# Nanobody variants against a Capnocytophaga AraC family transcriptional regulator

Target: MPNADLDLILRKEVEKIFGKSVKDKPDSELLSDRISEEIREQISSQTIRRFWKLIQNGSNISPQTKDIFCRYIGFNDFKAFAENVQNNRVNTYDFSFLGNWQTISKYDKPL

Starting nanobody, numbered sequentially along the chain: QVQLQESGGGLVQAGGSLRLSCTYSGQTRGIRLMGWFRQAPGKERETVATIMTVLDPTQYADAVKGRFTISRDNAKDTVYLEMNSLKPEDTAVYYCASRSQVTDPNAYANWGQGTQVTVSS

Co-folded model of the target and the binder:
């Protein structure tokens, strides 16, 4: 499928990780807080409302903002996300980075 | 937090097959990345295969490409490693791990206790 609606797919995948649909201002505020908590990057509630088209006068969001949404769901940036959707390929994230998972954890080993 | 438990290891002859399972529980909503790792005696732990929980992209170490398959069953909160055409070099303790962060190199992972795979000639 050569021309998927990538923004629509990105919204859906963010909602899957978030655990609910983003339908109003309280949802947008909660998602903003969740992104800050989980990846330590900032997107305002208003920017979320623009991307979810909850504001009549919505403008396009910046490429940097799309990258933050993509990092929230686990991709390095929007390019990596798009490649996974459009090409249906495996091997679209940095395996060498992921292969060096730190063995020293705050919780070390189970038990 | 996230708890991981591996199963399915054992003794198998070269050329044989095994399927490892890793069940995960706890605060699993935040998992973005899971993987299988192995450590042979006297060697450092190495990545075998990884899978993201979004769109399920996978990656494999060169040594196992074409022989091993990682997959996920979201309904059962389980990640599998299907191991085919096993070689004595695949003998190791196999570990399951999960991360809530993919892009932060300093993020911690949760680890299982491991399951032994022994491949005899």
């Amino acid at each position: 499928m050569p021309n998927a609606d990538l923004d629509l797919i990105l919204r859906k995948e963010v909602e899957k990780i978030f655990g609910k649909s983003v339908k109003d201002k309280p949802d947008s505020e909660l998602l903003s807080d969740r992104i800050s908590e989980e990846i330590r990057e900032q997107i305002s509630s208003q920017t979320i409302r623009r991307f979810w088209k909850l504001i009549q006068n919505g403008s396009n969001i910046s490429p940097q903002t799309k990258d933050i949404f993509c990092r929230y769901i686990g991709f390095n940036d929007f390019k990596a996300f798009a490649e996974n959707v459009q090409n249906n390929r495996v091997n679209t994230y940095d395996f060498s980075f992921l292969g060096n998972w730190q063995t020293i954890s705050k919780y070390d080993k189970p038990l | 937090q996230v708890q991981l438990q591996e199963s399915g290891g054992g003794l198998v002859q070269a050329g044989g097959s095994l399927r490892l399972s890793c069940t995960y529980s706890g605060q699993t909503r935040g998992i973005r990345l899971m993987g299988w790792f192995r450590q042979a005696p006297g060697k450092e732990r190495e990545t075998v295969a990884t899978i993201m929980t979004v769109l399920d992209p996978t990656q494999y170490a060169d040594a196992v490409k074409g022989r091993f398959t990682i997959s996920r069953d979201n309904a059962k909160d389980t990640v599998y490693l299907e191991m085919n055409s096993l070689k004595p070099e695949d003998t190791a303790v196999y570990y399951c791990a999960s991360r809530s962060q993919v892009t932060d190199p300093n993020a911690y992972a949760n680890w299982g206790q491991g399951t032994q795979v022994t491949v005899s000639s």

All structures and binding effects were computed, not measured, and may be mistaken.

## CDR3 and CDR2 side chains

Given glutamine in place of Tyr108 and histidine in place of Ala109, both in the binder's CDR3, the model expected weaker binding than for the reference (the best design so far, here the starting nanobody). Tyr108 had rested on target Ile104 and Ser105, whereas glutamine found no stable partner. His109 reached target Ile104 in a shifted pose, but binder Gln101 lost its hydrogen bond to the backbone of target Glu38.

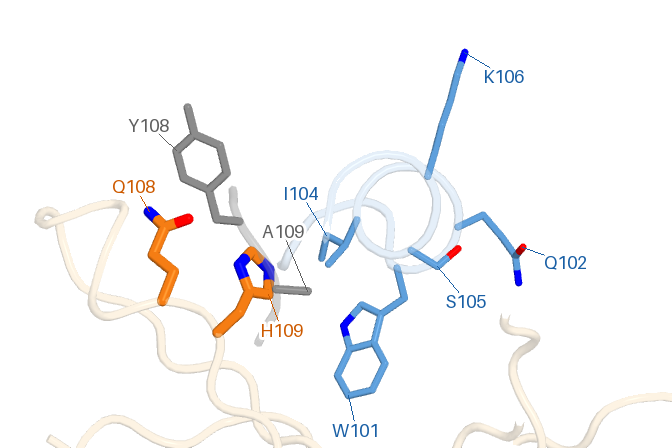
Histidine at binder position 109 and glutamine at 108 near target Trp101, Ile104 and Ser105, with old side chains gray, new ones orange and target residues blue. Each close-up shows one of several predicted models, with close polar atoms joined by dashes; the description keeps to bonds found in a majority of the models.

Binding was evaluated for valine in place of Leu55 and asparagine in place of Thr58, in CDR2, which together greatly hurt predicted binding. No reliable complex emerged. Leu55 had lain against target Phe75, Phe81 and Asn84, while Thr58 was marginal, so the shorter valine may have failed to fill that largely aromatic site.

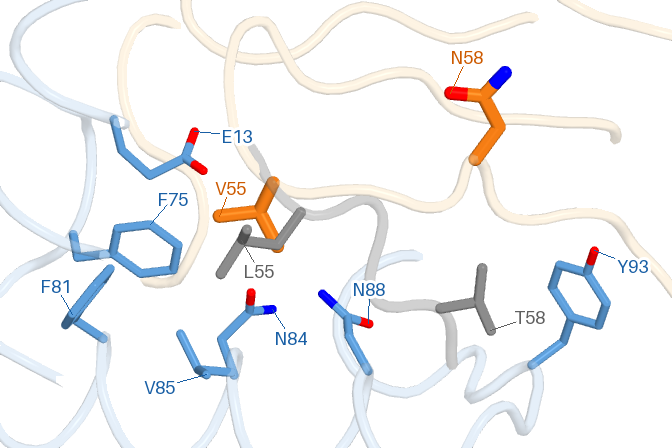
Valine at binder position 55 and asparagine at 58, with target Phe75, Phe81, Asn84 and Tyr93.

Swapped into the reference, tyrosine in place of Pro57 (CDR2) and glutamate in place of Thr103 (CDR3) impaired modelled binding. Tyrosine exchanged proline's contacts with target Phe75, Asn84 and Tyr93 for Asn88 and Arg89. Glu103 gained hydrogen bonds to target Asn76, but the pose moved and binder Leu55 left target Phe81. Lost packing may have outweighed the new polar contacts.

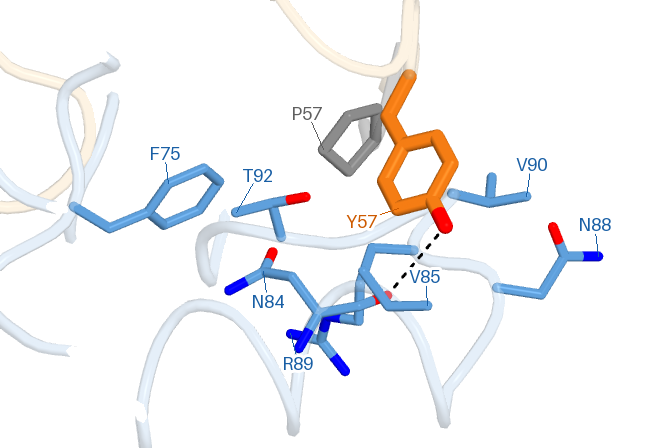
Tyrosine at binder position 57, with target Phe75, Asn84, Asn88 and Arg89.

A variant with asparagine in place of Gln59 (CDR2) and isoleucine in place of Val102 (CDR3) was the stronger predicted binder and became the reference. Asparagine gave up glutamine's packing and its hydrogen bond to the backbone of target Tyr93. Isoleucine kept valine's contact with target Gly74 and added Phe95, which binder Leu33 and Met52 also reached. Better nonpolar coverage was a plausible cause, although neither swap was tested alone.

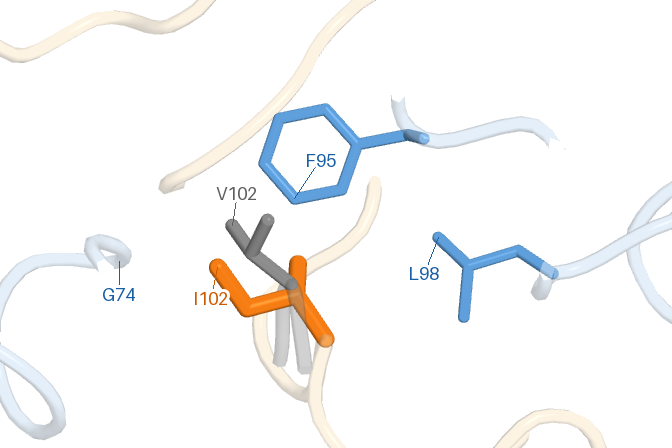
Isoleucine at binder position 102, with target Gly74, Phe95 and Leu98.

Should glutamine return in place of Asn59, alongside glutamate in place of Tyr108, the target was expected to be held more weakly. Gln59 regained packing on target Tyr93 and Phe95, and position 108 was peripheral with either side chain. The pose shifted, however, costing a backbone hydrogen bond between binder Thr58 and target Tyr93 and another linking binder Arg45 to target Asn100.

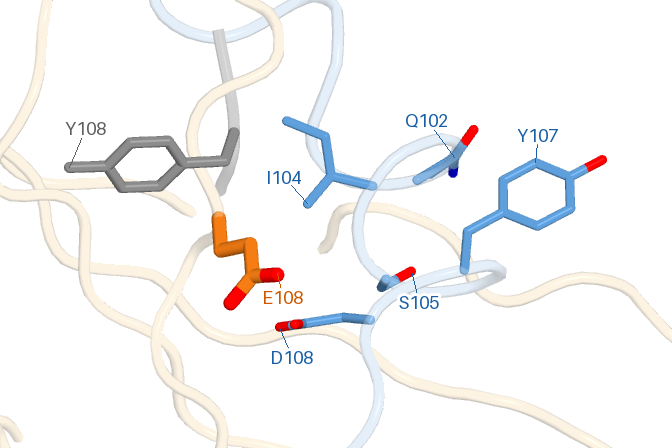
Glutamate at binder position 108, with target Gln102, Ile104 and Tyr107.

## CDR1 and the neighbouring loops

If serine stood in place of Gly30 (CDR1) and serine in place of Pro57, binding would probably improve, according to the model, and both swaps were carried forward. Ser30 had no lasting contact, and Ser57 only grazed target Asn88, where proline had touched Phe75, Asn84 and Tyr93. Those changes did not explain the gain. Removing the rigid proline may have let CDR2 settle differently: in the new pose, binder Thr53 met target Ile17 and binder Thr50 met target Leu98.

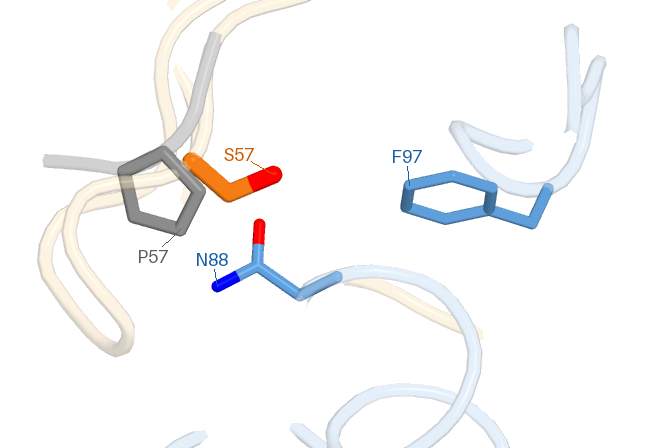
Serine at binder position 57, with target Asn88 and Phe97 and the old binder overlaid on the new pose.

Given isoleucine in place of Leu55 and aspartate in place of Ser98 (CDR3), predicted binding was diminished. Isoleucine retained leucine's backbone hydrogen bonds to target Glu13 and Asn88 and much of its packing, but binder Thr53 lost target Ile17. Position 98 still only skimmed target Trp101. Either branching close to the backbone or a charge beside that ring could have been unfavorable.

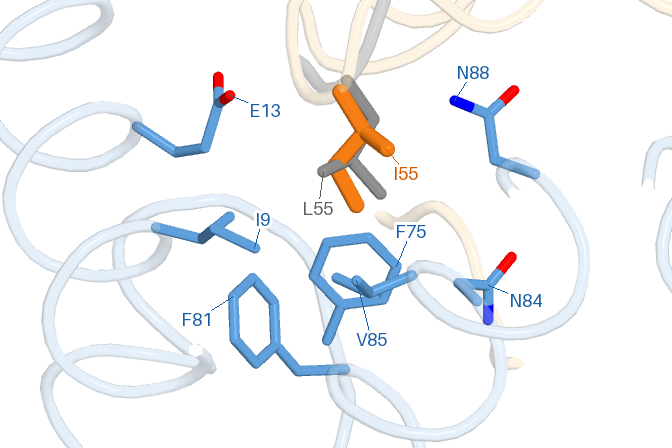
Isoleucine at binder position 55, with target Glu13, Phe75, Phe81 and Asn88.

Binding was evaluated for serine in place of Leu33 (CDR1) and glycine in place of Thr103, which caused a large predicted loss. Leucine had covered target Leu98 and Trp101, while threonine had touched target Phe75 and hydrogen-bonded to Asn76. Neither smaller residue kept a stable contact, and binder Phe37 and Ala97 also left target Trp101 as the pose moved. Two anchors appeared to have been removed at once.

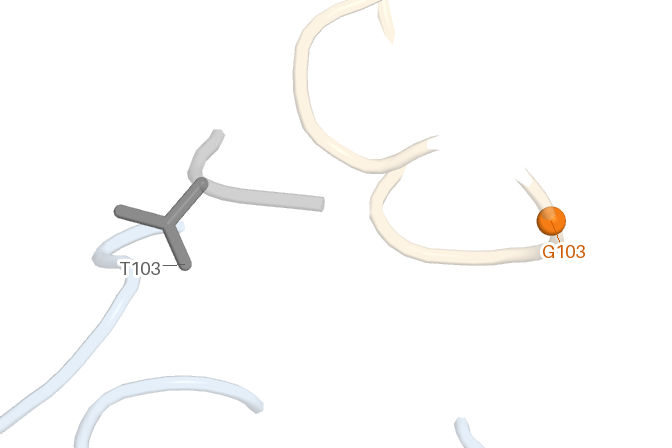
Glycine at binder position 103, with the old binder overlaid on the new pose and no target residue near enough to draw.

Swapped into the reference, serine in place of Ile102 and tyrosine in place of Asn110, both in CDR3, severely impaired modelled binding, leaving no dependable pose. Asn110 had no regular partner, whereas Ile102 had packed against target Gly74 and Phe75 and formed a backbone hydrogen bond with Gly74. Loss of that nonpolar side chain was the likelier cause.

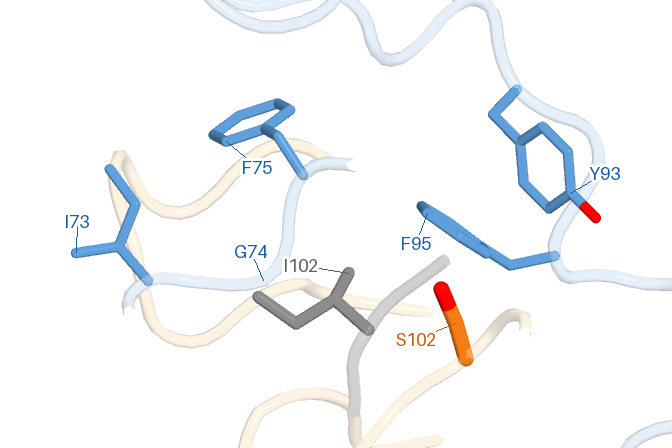
Serine at binder position 102, with target Ile73, Gly74 and Phe75.

## The CDR2 tip and the interface rim

A variant with glycine in place of Ser57 and asparagine in place of Tyr108 was predicted to be neither clearly stronger nor weaker, and the reference was retained. Glycine, like serine, merely brushed target Asn88, and asparagine dropped tyrosine's contact with target Ile104. Binder Arg45 picked up that residue in the shifted pose, perhaps compensating.

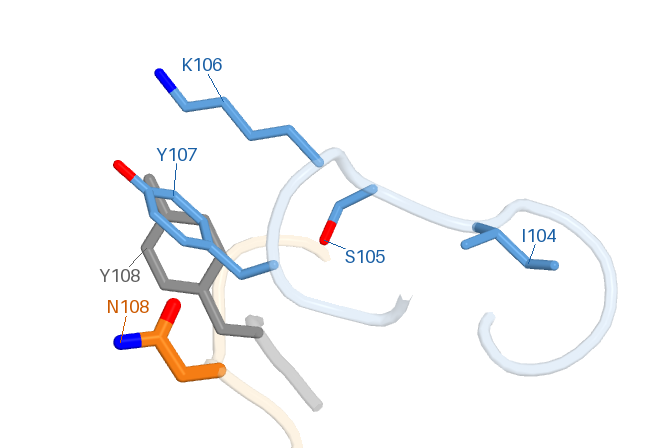
Asparagine at binder position 108, with target Ile104, Ser105 and Tyr107.

Should phenylalanine be adopted in place of Leu55 and also in place of Tyr108, the model expected the target to be held far more weakly. Phe55 kept leucine's packing partners and added target Phe81, but lost the backbone hydrogen bond to target Asn88. Phe108 lost target Ile104. Since that contact had just proved dispensable, a poor fit of the rigid ring at 55 seemed more likely.

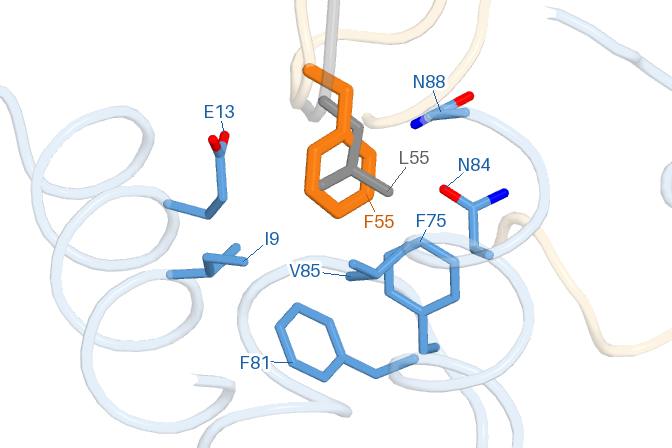
Phenylalanine at binder position 55, with target Glu13, Phe75, Phe81 and Asn88.

If tyrosine stood in place of Gly35 (CDR1) and glycine in place of Ala109, predicted binding would be essentially untouched, so neither swap was kept. Both positions lost contact with target Trp101, which Gly35 had grazed and Ala109 had packed against. New hydrogen bonds from binder Gln101 to target Gly74 and Asn76 may have offset this.

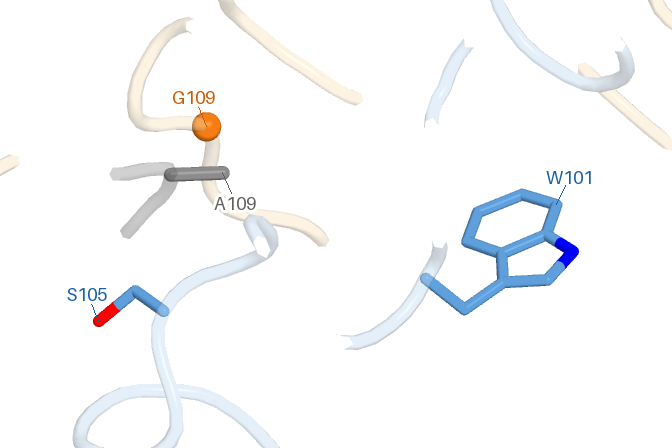
Glycine at binder position 109, with target Trp101 and Ser105.

Given asparagine in place of Thr50 (CDR2) and tyrosine in place of Leu55, the model expected greatly diminished binding. Asparagine loosened threonine's contact with target Leu98. Tyr55 lost target Phe75 and Asn84 and both backbone hydrogen bonds, while binder Val54 left target Ile17. As with phenylalanine, a ring seemed to keep the loop tip from seating as it did with leucine.

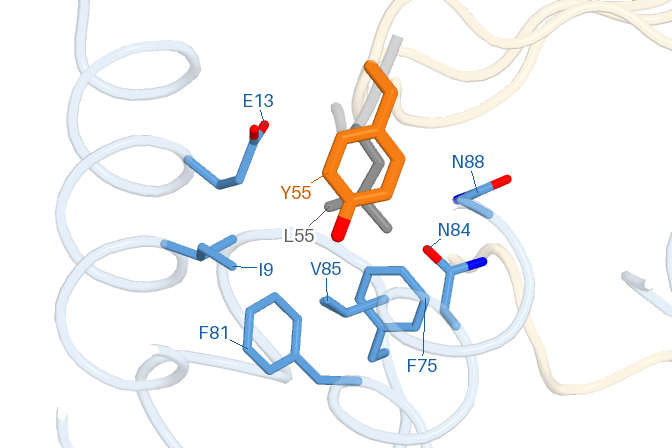
Tyrosine at binder position 55, with target Glu13, Phe75, Val85 and Asn88.

## Positions facing the target's Trp101 and Ile17

Binding was evaluated for tryptophan in place of Ser98 and serine in place of Ala109, which hurt predicted binding. Despite its bulk, tryptophan only skimmed target Trp101, as serine had, and Ser109 weakened alanine's packing on that ring. The pose moved and binder Leu55 lost its hydrogen bond to target Asn88. Similar losses had been tolerated with Gly109, so the contacts did not fully explain the decline.

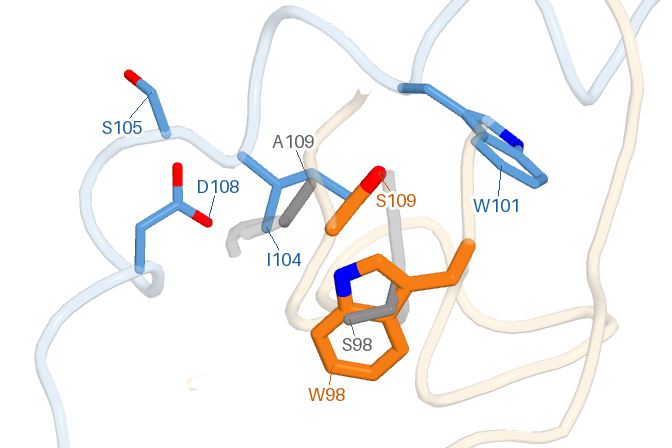
Serine at binder position 109 and tryptophan at 98, with target Trp101, Ile104 and Ser105.

Swapped into the reference, tryptophan in place of Thr53 (CDR2) and glutamate in place of Tyr108 boosted modelled binding, and both were kept. Tryptophan retained threonine's contact with target Ile17, presumably offering it more nonpolar surface. Position 108 moved from target Ile104 to Tyr107, and binder Arg45 gained target Gln102. Glu108 had also appeared in a weaker predicted variant, but with a different partner and reference, so credit could not be assigned.

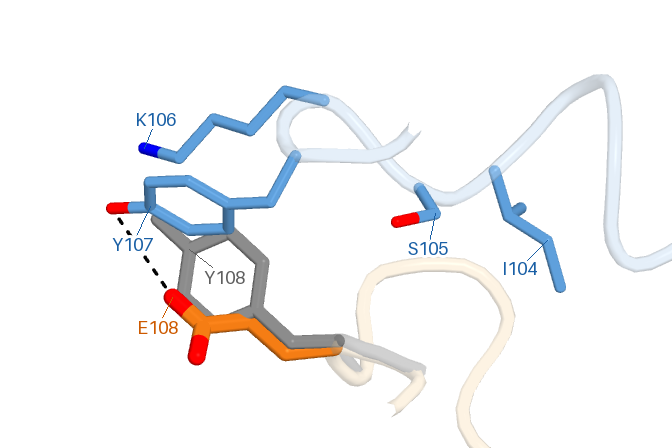
Glutamate at binder position 108, with target Ile104, Lys106 and Tyr107.

A variant with isoleucine in place of Val54 (CDR2) and proline in place of Ala97 (CDR3) was the weaker predicted binder. Isoleucine added target Ile73 to valine's contacts with Glu13, Ile17 and Phe75, and proline stayed on target Trp101. Only the contact of binder Arg45 with target Gln102 disappeared, which explained little. Crowding at 54 or backbone strain from proline remained possible.

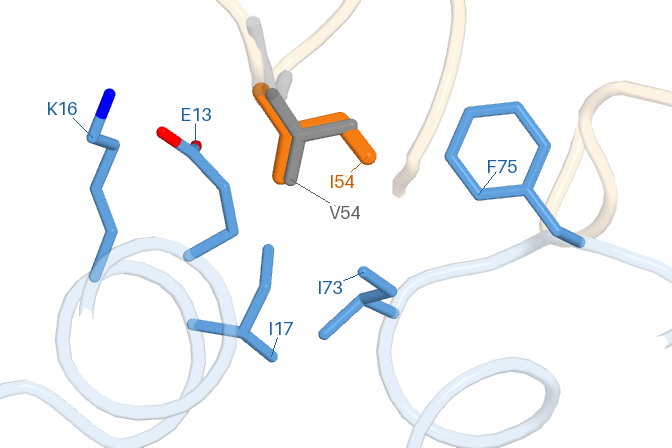
Isoleucine at binder position 54, with target Glu13, Ile17, Ile73 and Phe75.

## Around the target's Gly74–Phe75 loop

Should tryptophan be adopted in place of Arg32 (CDR1), with isoleucine in place of Thr50, the target was expected to be held far more weakly. No credible pose was obtained. Arg32 had formed a salt bridge with target Glu38, hydrogen-bonded to the Tyr72 backbone and lain along Ile17, Ile73 and Gly74. Tryptophan lacked both its charge and its flexibility. Thr50 had only light contacts, although its swap could also have contributed.

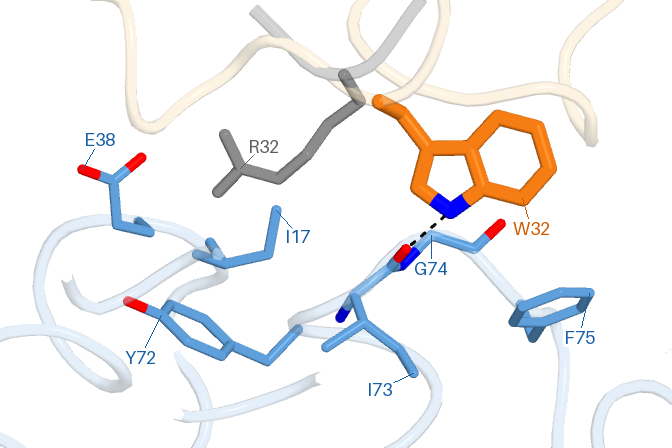
Tryptophan at binder position 32, with target Ile17, Glu38, Tyr72 and Gly74.

If lysine stood in place of Ser57 and glutamine in place of Asn59, predicted binding would remain about the same, and the reference stayed. Lysine reached the backbone of target Asn84 and packed on Asn88, while glutamine added target Tyr93 and Leu98 to Phe95. These gains may have been cancelled as binder Leu55 lost its hydrogen bond to target Asn88 and binder Arg45 left target Gln102.

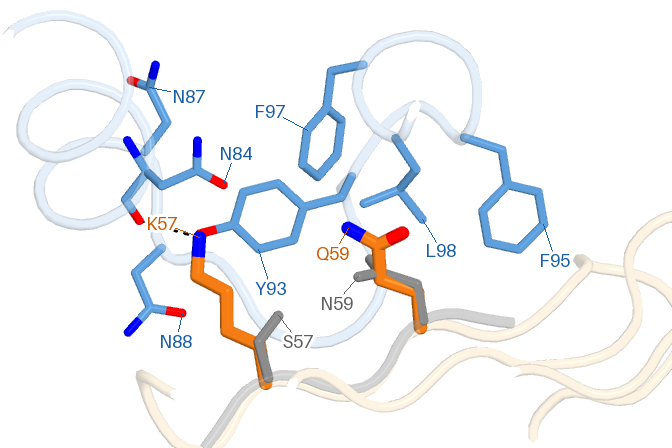
Glutamine at binder position 59 and lysine at 57, with target Asn84, Asn88, Tyr93 and Phe95.

Given leucine in place of Gly35 and histidine in place of Ile102, the model expected diminished binding. Leu35 only grazed target Phe95. Histidine kept isoleucine's contacts and added a hydrogen bond to the backbone of target Ile73, but the pose shifted, separating binder Leu33 from target Trp101 and binder Thr103 from target Phe75. The extra polar bond apparently did not repay that packing.

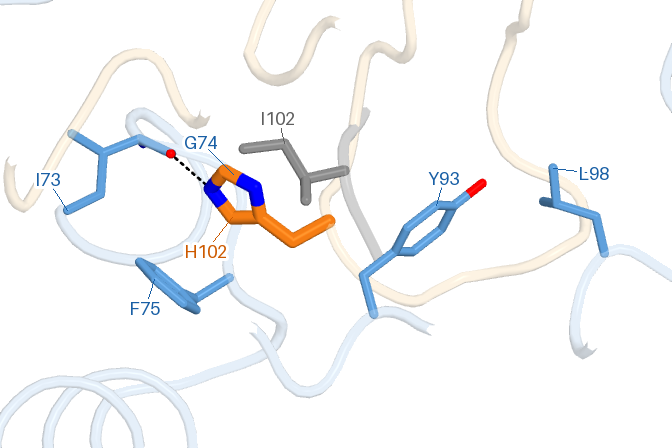
Histidine at binder position 102, with target Ile73, Gly74 and Phe75.

## The assembled interface

The best design carried Ser30, Trp53, Ser57, Asn59, Ile102 and Glu108. It was predicted to bind far better than the starting nanobody, with a confidently modelled interface.

Final sequence: QVQLQESGGGLVQAGGSLRLSCTYSGQTRSIRLMGWFRQAPGKERETVATIMWVLDSTNYADAVKGRFTISRDNAKDTVYLEMNSLKPEDTAVYYCASRSQITDPNAEANWGQGTQVTVSS

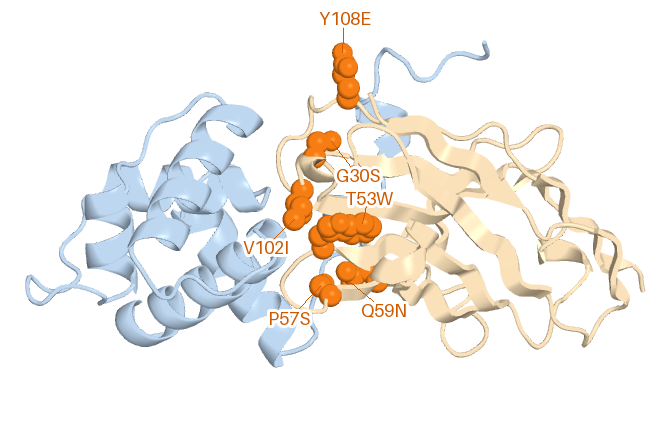
The final complex, with the target pale blue, the binder pale orange and side chains differing from the start as orange spheres.

Because swaps came in pairs, preferences at single positions remained inferences. The predictions favored nonpolar side chains around target Ile17 and Phe75: tryptophan at binder position 53, valine at 54, leucine at 55 and isoleucine at 102. Leu55 also hydrogen-bonded through its backbone to target Glu13 and Asn88, and every variant replacing it fared worse. Target Trp101 was covered by binder Leu33, Phe37, Ala97, Arg99 and Trp111.

The favored polar contacts were binder Arg29 and Arg32 with target Glu38, binder Asp56 with target Lys16, and binder Thr103 with target Asn76. Binder positions 57, 59 and 108 tolerated several polar residues.

The predictions argued against rings or β-branched residues at binder position 55, polar residues at 102, shrinking Leu33 and Thr103, charge or bulk at 98, and replacing Arg32 or Thr50. Added contacts seldom improved predicted binding when existing packing or backbone hydrogen bonds were lost in exchange.